# Nanobody mutations against a Pseudomonas pyridoxamine 5'-phosphate oxidase family protein

A tryptophan on a helix was the landmark of this site on the target, a pyridoxamine 5'-phosphate oxidase family protein from Pseudomonas. Around it lay valines, a loop serine and several charged helix residues.

Target sequence: MIEITADMEVIIKQAILSSVVTFNENGTPNVSLKASLTVVSGGLYFIDIASPQTILNLRLNPAVEINVIDITQRRGYRFKGRALILLSNEDEFLVIANWVRAANGPEHPVHHVIKIEATSITPLLSPARVYGQSSSKSK

Starting nanobody (VHH), the binder: QVQLVESGGGLVQAGGSLRLSCAASGFTSNSKNMAWYRQAPGKEREWVAAIQWSDGDTKYADSVKGRFTISRDNAKNTVYLQMNSLKPEDTAVYYCYVFDRRGYWGQGTQVTVSA

Here is the predicted structure of the unmutated complex.
Amino acid sequence: MIEITADMEVIIKQAILSSVVTFNENGTPNVSLKASLTVVSGGLYFIDIASPQTILNLRLNPAVEINVIDITQRRGYRFKGRALILLSNEDEFLVIANWVRAANGPEHPVHHVIKIEATSITPLLSPARVYGQSSSKSK
Amino acid sequence: QVQLVESGGGLVQAGGSLRLSCAASGFTSNSKNMAWYRQAPGKEREWVAAIQWSDGDTKYADSVKGRFTISRDNAKNTVYLQMNSLKPEDTAVYYCYVFDRRGYWGQGTQVTVSA
């Protein structure tokens, strides 16, 4: 199992938004923006409020990609994996729903909680950021 | 074998303070999420506060914000709930809860706030 590192948690908190990519039935991509990507107890989750296409897609094909970018640091992560739609009676659902409602308000809707089982995590680095760091090596 | 031991409950007058403790043992990682819930007679159990062990981030229910503080002692593997400005509606059995891959509940400690 791929581990969620402390750096990944920092980037997720600082990015504010993530892009969640799913497959439509006809094979075309679907992208939704989520502010709820979070790490709790080493697990990666987001909640769904009003993205019915994303949920429909995940029920048919759990393949998912999530990109998160910290614009200030010009870096981020690409998470590839499988989505699990949690049942409302599961302990994980309870924990994530309470965590998100505390951040957004007690009336914040939590229609679905989605756990991401990452199979691949790739750093996303701006070429300019990497090149800028490399310029110190010419000394 | 996870074990949760709550303490610090009791009887207190309105406006007073109490500090609850929950000592946790049997966990295999530092990624656990620890929380307090409470249940008043005839009501459903409600979430009160939580702390993420990995980074110390905390969350509170609106009904307790500004009055209650959750904290941790890493060396003792213990979570605390400092309850200030207590009100009669805070009367409940307070439960420690730990999520570490699955959920675990303590036995509860009674808090009674008299007018």

Nothing was measured in a lab: every structure was computed, and every outcome reflects how a prediction model rated the interface. Each trial made one mutation in the running best.

## 1. S31->R

The mutation S31->R, in CDR1, scored above the starting design and became the running best. Serine had offered only a backbone hydrogen bond to target S41. Arginine kept that bond, rested against S41, and reached out to form a salt bridge with target E9 and a hydrogen bond to the backbone of target I4. Its length and positive charge probably suited this acidic edge of the site.

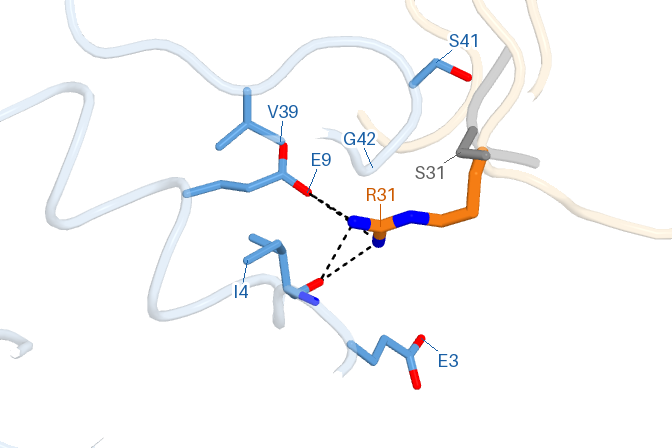
S31->R, with the old side chain in gray, the new one in orange, and target residues including I4, E9 and S41 in blue. Only one of the repeated predictions is pictured each time, with dashes for its possible hydrogen bonds; a bond that most other predictions lack is treated as absent in the text.

## 2. N33->Y

Also in CDR1, N33->Y was predicted to stabilize the complex and was carried forward. Asparagine had touched only target V40, whereas tyrosine lay against target V40, V95 and W99. The aromatic ring seemed to fill a hydrophobic patch spanning a strand and a helix.

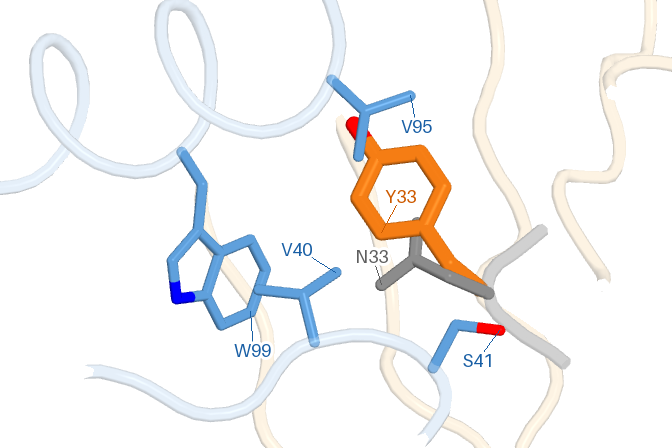
N33->Y beside target V40, S41, V95 and W99.

## 3. D57->Y

In CDR2, D57->Y scored far below the running best and was dropped. Aspartate had formed a salt bridge with target K13 while leaning on target W99. Tyrosine touched both but could not pair with the lysine's charge. Elsewhere, binder K59 gained a hydrogen bond to the backbone of target W99, and binder R31 lost its salt bridge with target E9. The lost charge pairing likely outweighed the gains.

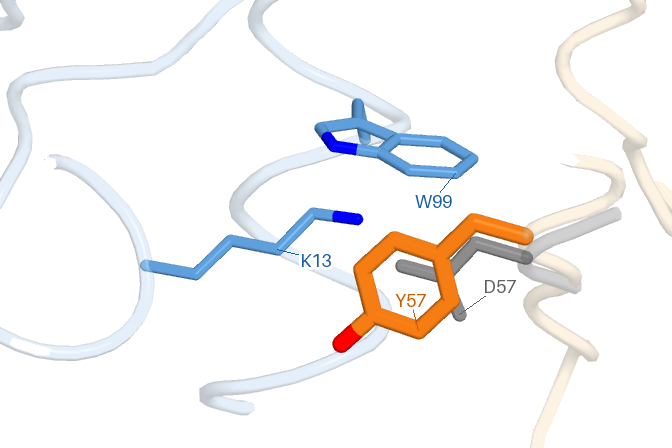
D57->Y with target K13 and W99.

## 4. F99->W

The CDR3 mutation F99->W was predicted to be beneficial and joined the running best, so both chains now had a W99. Like phenylalanine, the binder's new tryptophan made a backbone hydrogen bond to target S41 and lay against target D91, E92 and V95. Packing against S41 disappeared, as did a backbone hydrogen bond from binder G103 to target D91. The larger ring may have covered the helix better, but the contacts alone did not explain the gain.

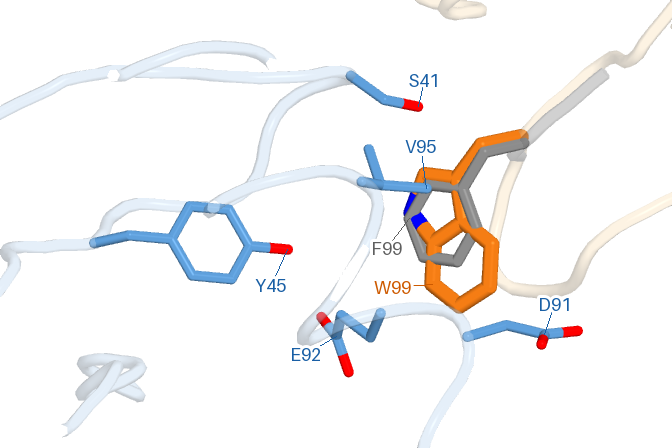
Binder F99->W among target S41, Y45, D91, E92 and V95.

## 5. R101->Y

R101->Y, further along CDR3, was predicted to be harmful and was not kept. Arginine had only grazed target S41, and tyrosine made no consistent contact with the target. So small a difference did not account for the result, although removing a positive charge near an acidic surface may have mattered.

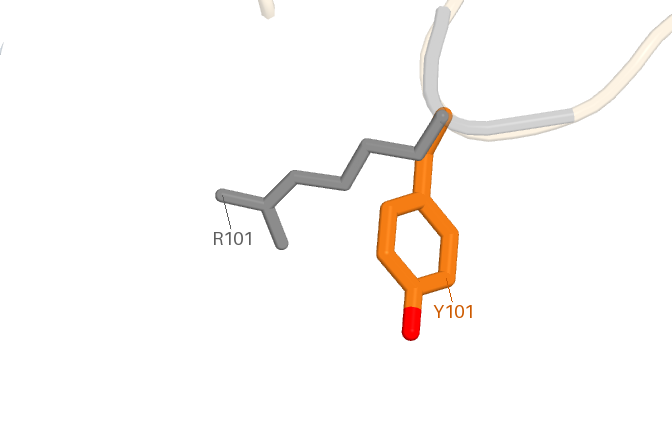
R101->Y, with no target residue near enough to be drawn.

## 6. K32->L

The CDR1 mutation K32->L was predicted to be neutral, and the running best retained its lysine. Both side chains merely brushed target S41. A position so little involved in the interface could apparently take either a charged or a hydrophobic residue.

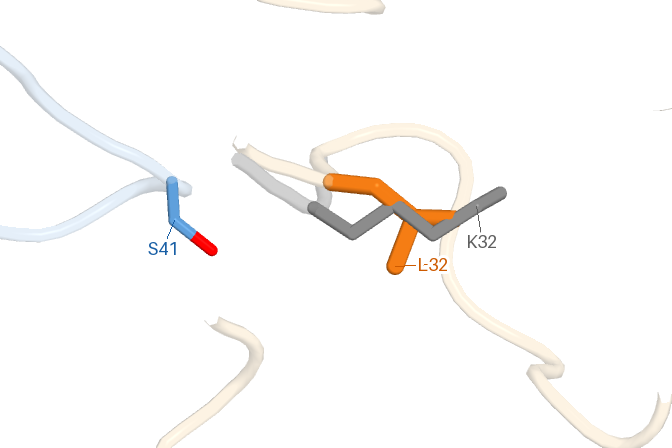
K32->L near target S41.

## 7. Q52->S

With Q52->S in CDR2, the design scored far below the running best and was set aside. Glutamine had hydrogen-bonded to the backbone of target V39 and S41 while fitting against target V40 and W99. The serine variant could not be placed reliably on the target. Serine is also polar, but was probably too short to reach those backbone groups.

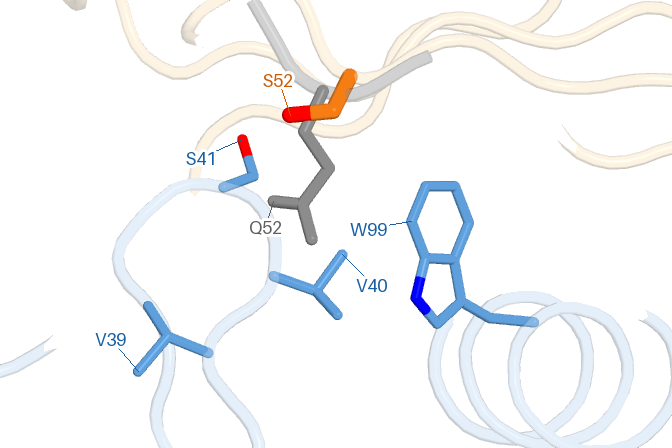
Q52->S with target V39, V40, S41 and W99.

## 8. R31->Y

Back in CDR1, R31->Y was predicted to be deleterious, so arginine stayed. By this stage, R31 showed only its backbone hydrogen bond and packing with target S41. Tyrosine preserved these, added a hydrogen bond to target E3, and touched target E3 and G42. The extra contacts left the decline unexplained. A positive charge may have suited the acidic surroundings even without a persistent salt bridge.

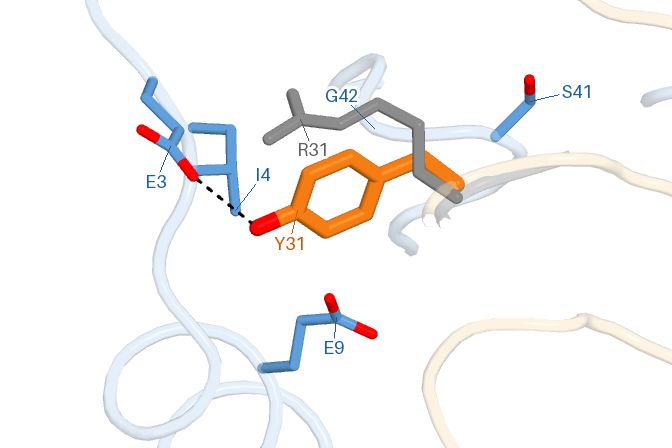
R31->Y among target E3, I4, E9, S41 and G42.

## 9. Y97->V

Y97->V, in CDR3, was predicted to destabilize the complex greatly and was discarded. Tyrosine had rested on target V95, and with valine the model found no dependable binding arrangement. Hydrophobic character alone seemed insufficient here, perhaps because a short, branched side chain could not span the distance to the helix.

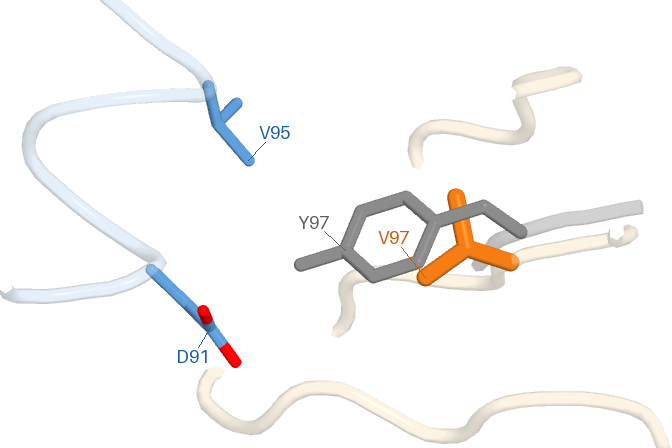
Y97->V next to target D91 and V95.

## 10. W99->N

The binder's CDR3 mutation W99->N scored far below the running best, which kept its tryptophan. That residue had covered target D91, E92 and V95 and made a backbone hydrogen bond to target S41. How the asparagine variant sat on the target was uncertain. A small polar amide was presumably a poor substitute for the broad face that either phenylalanine or tryptophan supplied.

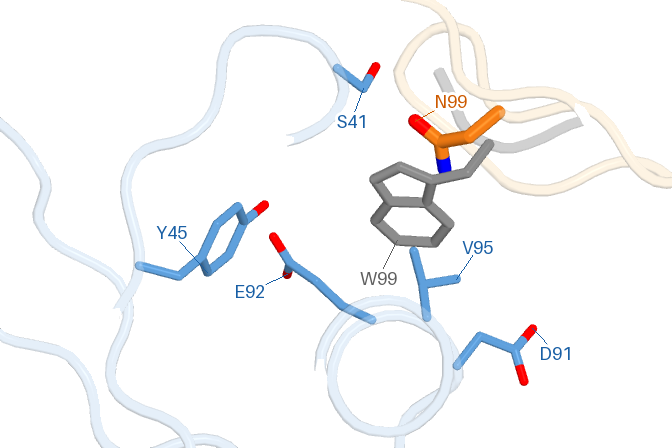
Binder W99->N, laid onto the earlier design's pose, with target S41, Y45, D91, E92 and V95.

## 11. Y33->T

In CDR1, Y33->T was predicted to be very harmful and was rejected. Tyrosine had linked target V40, V95 and W99, while the threonine variant gave no trustworthy structure of the complex. As with the original asparagine, a small side chain probably left much of this hydrophobic patch uncovered.

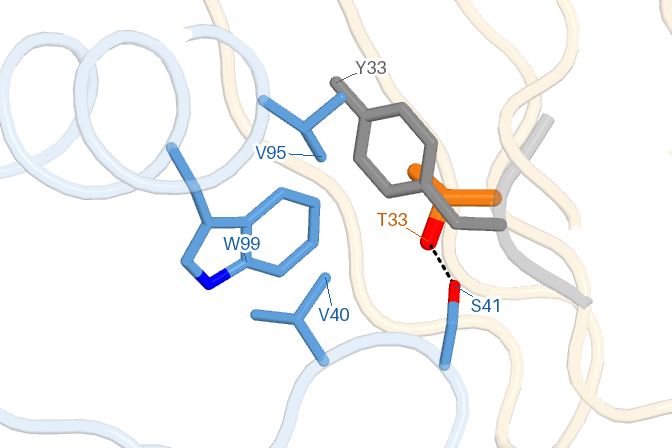
Y33->T facing target V40, S41, V95 and W99.

## 12. D57->L

The CDR2 mutation D57->L scored below the running best and was not carried forward. Leucine still leaned on target W99 but gave up the salt bridge with target K13. Leucine and tyrosine both retained packing and both fared worse, which pointed to aspartate's negative charge as the useful feature. Tyrosine's bulk may have added to its larger penalty.

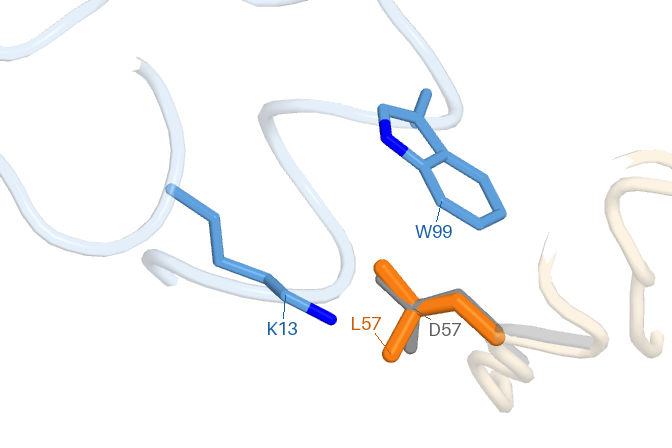
D57->L beside target K13 and W99.

## 13. Y33->W

Y33->W, in CDR1, was predicted to be strongly deleterious, and tyrosine remained. Whereas tyrosine had fitted against target V40, V95 and W99, the tryptophan variant had no reliable placement from which to read contacts. Its fused rings may have been too wide for the space. Together with asparagine and threonine, this suggested a narrow preference for size and shape.

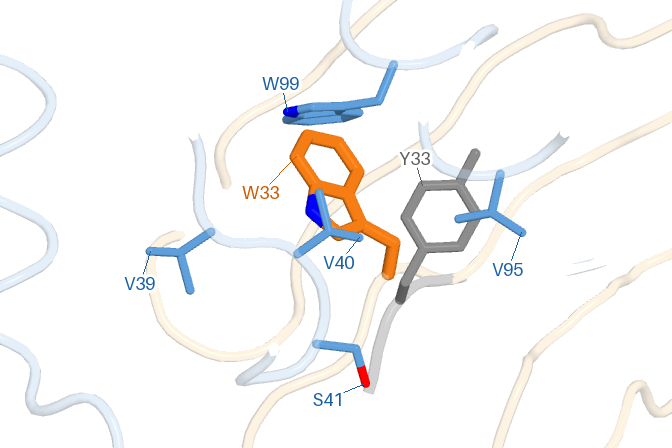
Y33->W, laid onto the earlier design's pose, with target V39, V40, S41, V95 and W99.

## 14. D55->Q

In CDR2, D55->Q was predicted to destabilize the complex and was left out. Aspartate had formed a salt bridge with target K13 while sitting close to the like charge of target E9. Glutamine removed that repulsion and lay against E9, but lost the salt bridge. The attraction to K13 was apparently worth more than relief from E9.

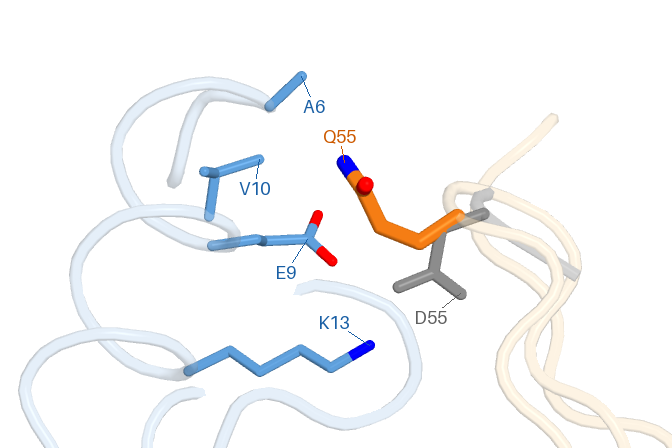
D55->Q alongside target A6, E9, V10 and K13.

## 15. W99->Q

With W99->Q in its CDR3, the binder scored far below the running best, and the mutation was dropped. Glutamine maintained the backbone hydrogen bond to target S41 but none of the packing against target D91, E92 and V95. Target D91 gained contact with binder Y97 and a hydrogen bond from binder W105. Meanwhile, binder R31 lost its packing against target S41, and binder D57 its salt bridge with target K13. Removing the ring thus seemed to disturb the other CDRs as well.

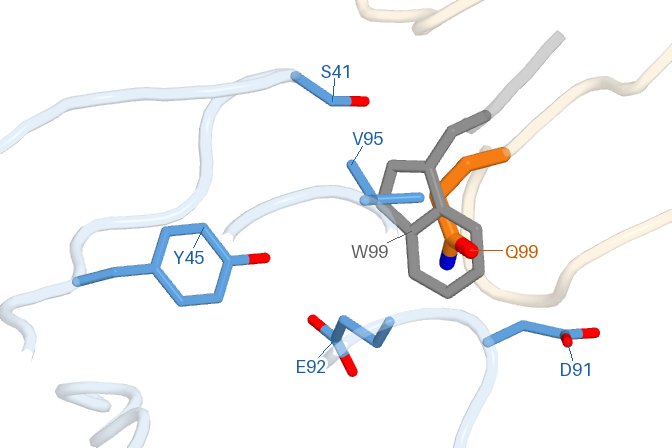
Binder W99->Q with target S41, Y45, D91, E92 and V95.

## 16. A50->M

The CDR2 mutation A50->M was predicted to be highly deleterious, leaving the running best unchanged. Alanine had sat directly against target W99, and the model could not settle on a convincing position for the methionine variant. There was probably room for a methyl group beside the target's ring, and little more.

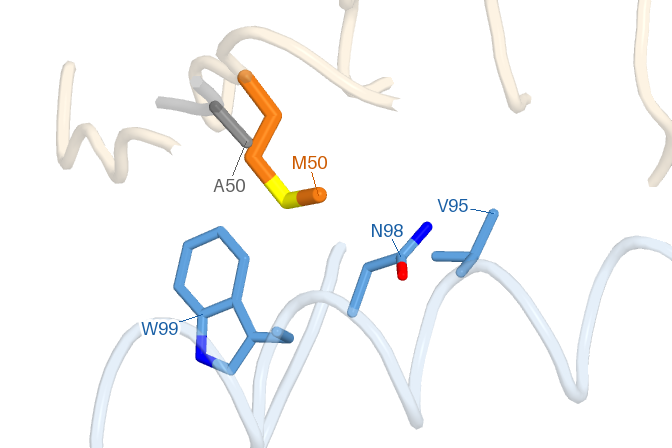
A50->M near target V95, N98 and W99.

## The final design

The overall best design carried S31->R, N33->Y and F99->W. It scored far above the starting design, and its interface was predicted with moderate confidence.

Final sequence: QVQLVESGGGLVQAGGSLRLSCAASGFTSNRKYMAWYRQAPGKEREWVAAIQWSDGDTKYADSVKGRFTISRDNAKNTVYLQMNSLKPEDTAVYYCYVWDRRGYWGQGTQVTVSA

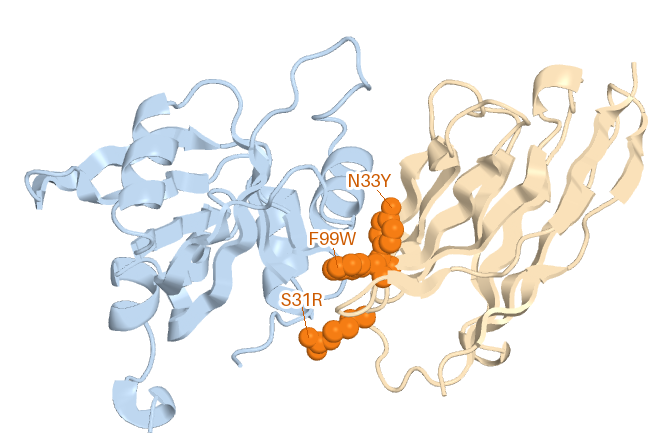
The whole final complex, with the target in pale blue, the binder in pale orange, and the side chains that differ from the start as orange spheres.

## What this target wants from a binder

The predictions favored aromatic cover for the patch formed by target V40, V95 and W99 and the adjoining helix surface at D91 and E92. On the binder, that meant tyrosine at positions 33 and 97 and a large ring at 99, with tryptophan ahead of phenylalanine. They also favored a small alanine at binder position 50, against target W99, and a glutamine at 52, long enough to hydrogen-bond to the backbone of target V39 and S41.

Around this core, the preferred binder residues were aspartates at 55 and 57, paired with target K13, and arginines at 31 and 101, although the arginines' roles were less clear. Position 32 tolerated leucine without benefit.

The predictions argued against small or nonaromatic residues at the binder's aromatic positions, extra bulk at 33 or 50, a shorter side chain at 52, and trading either aspartate's charge for packing.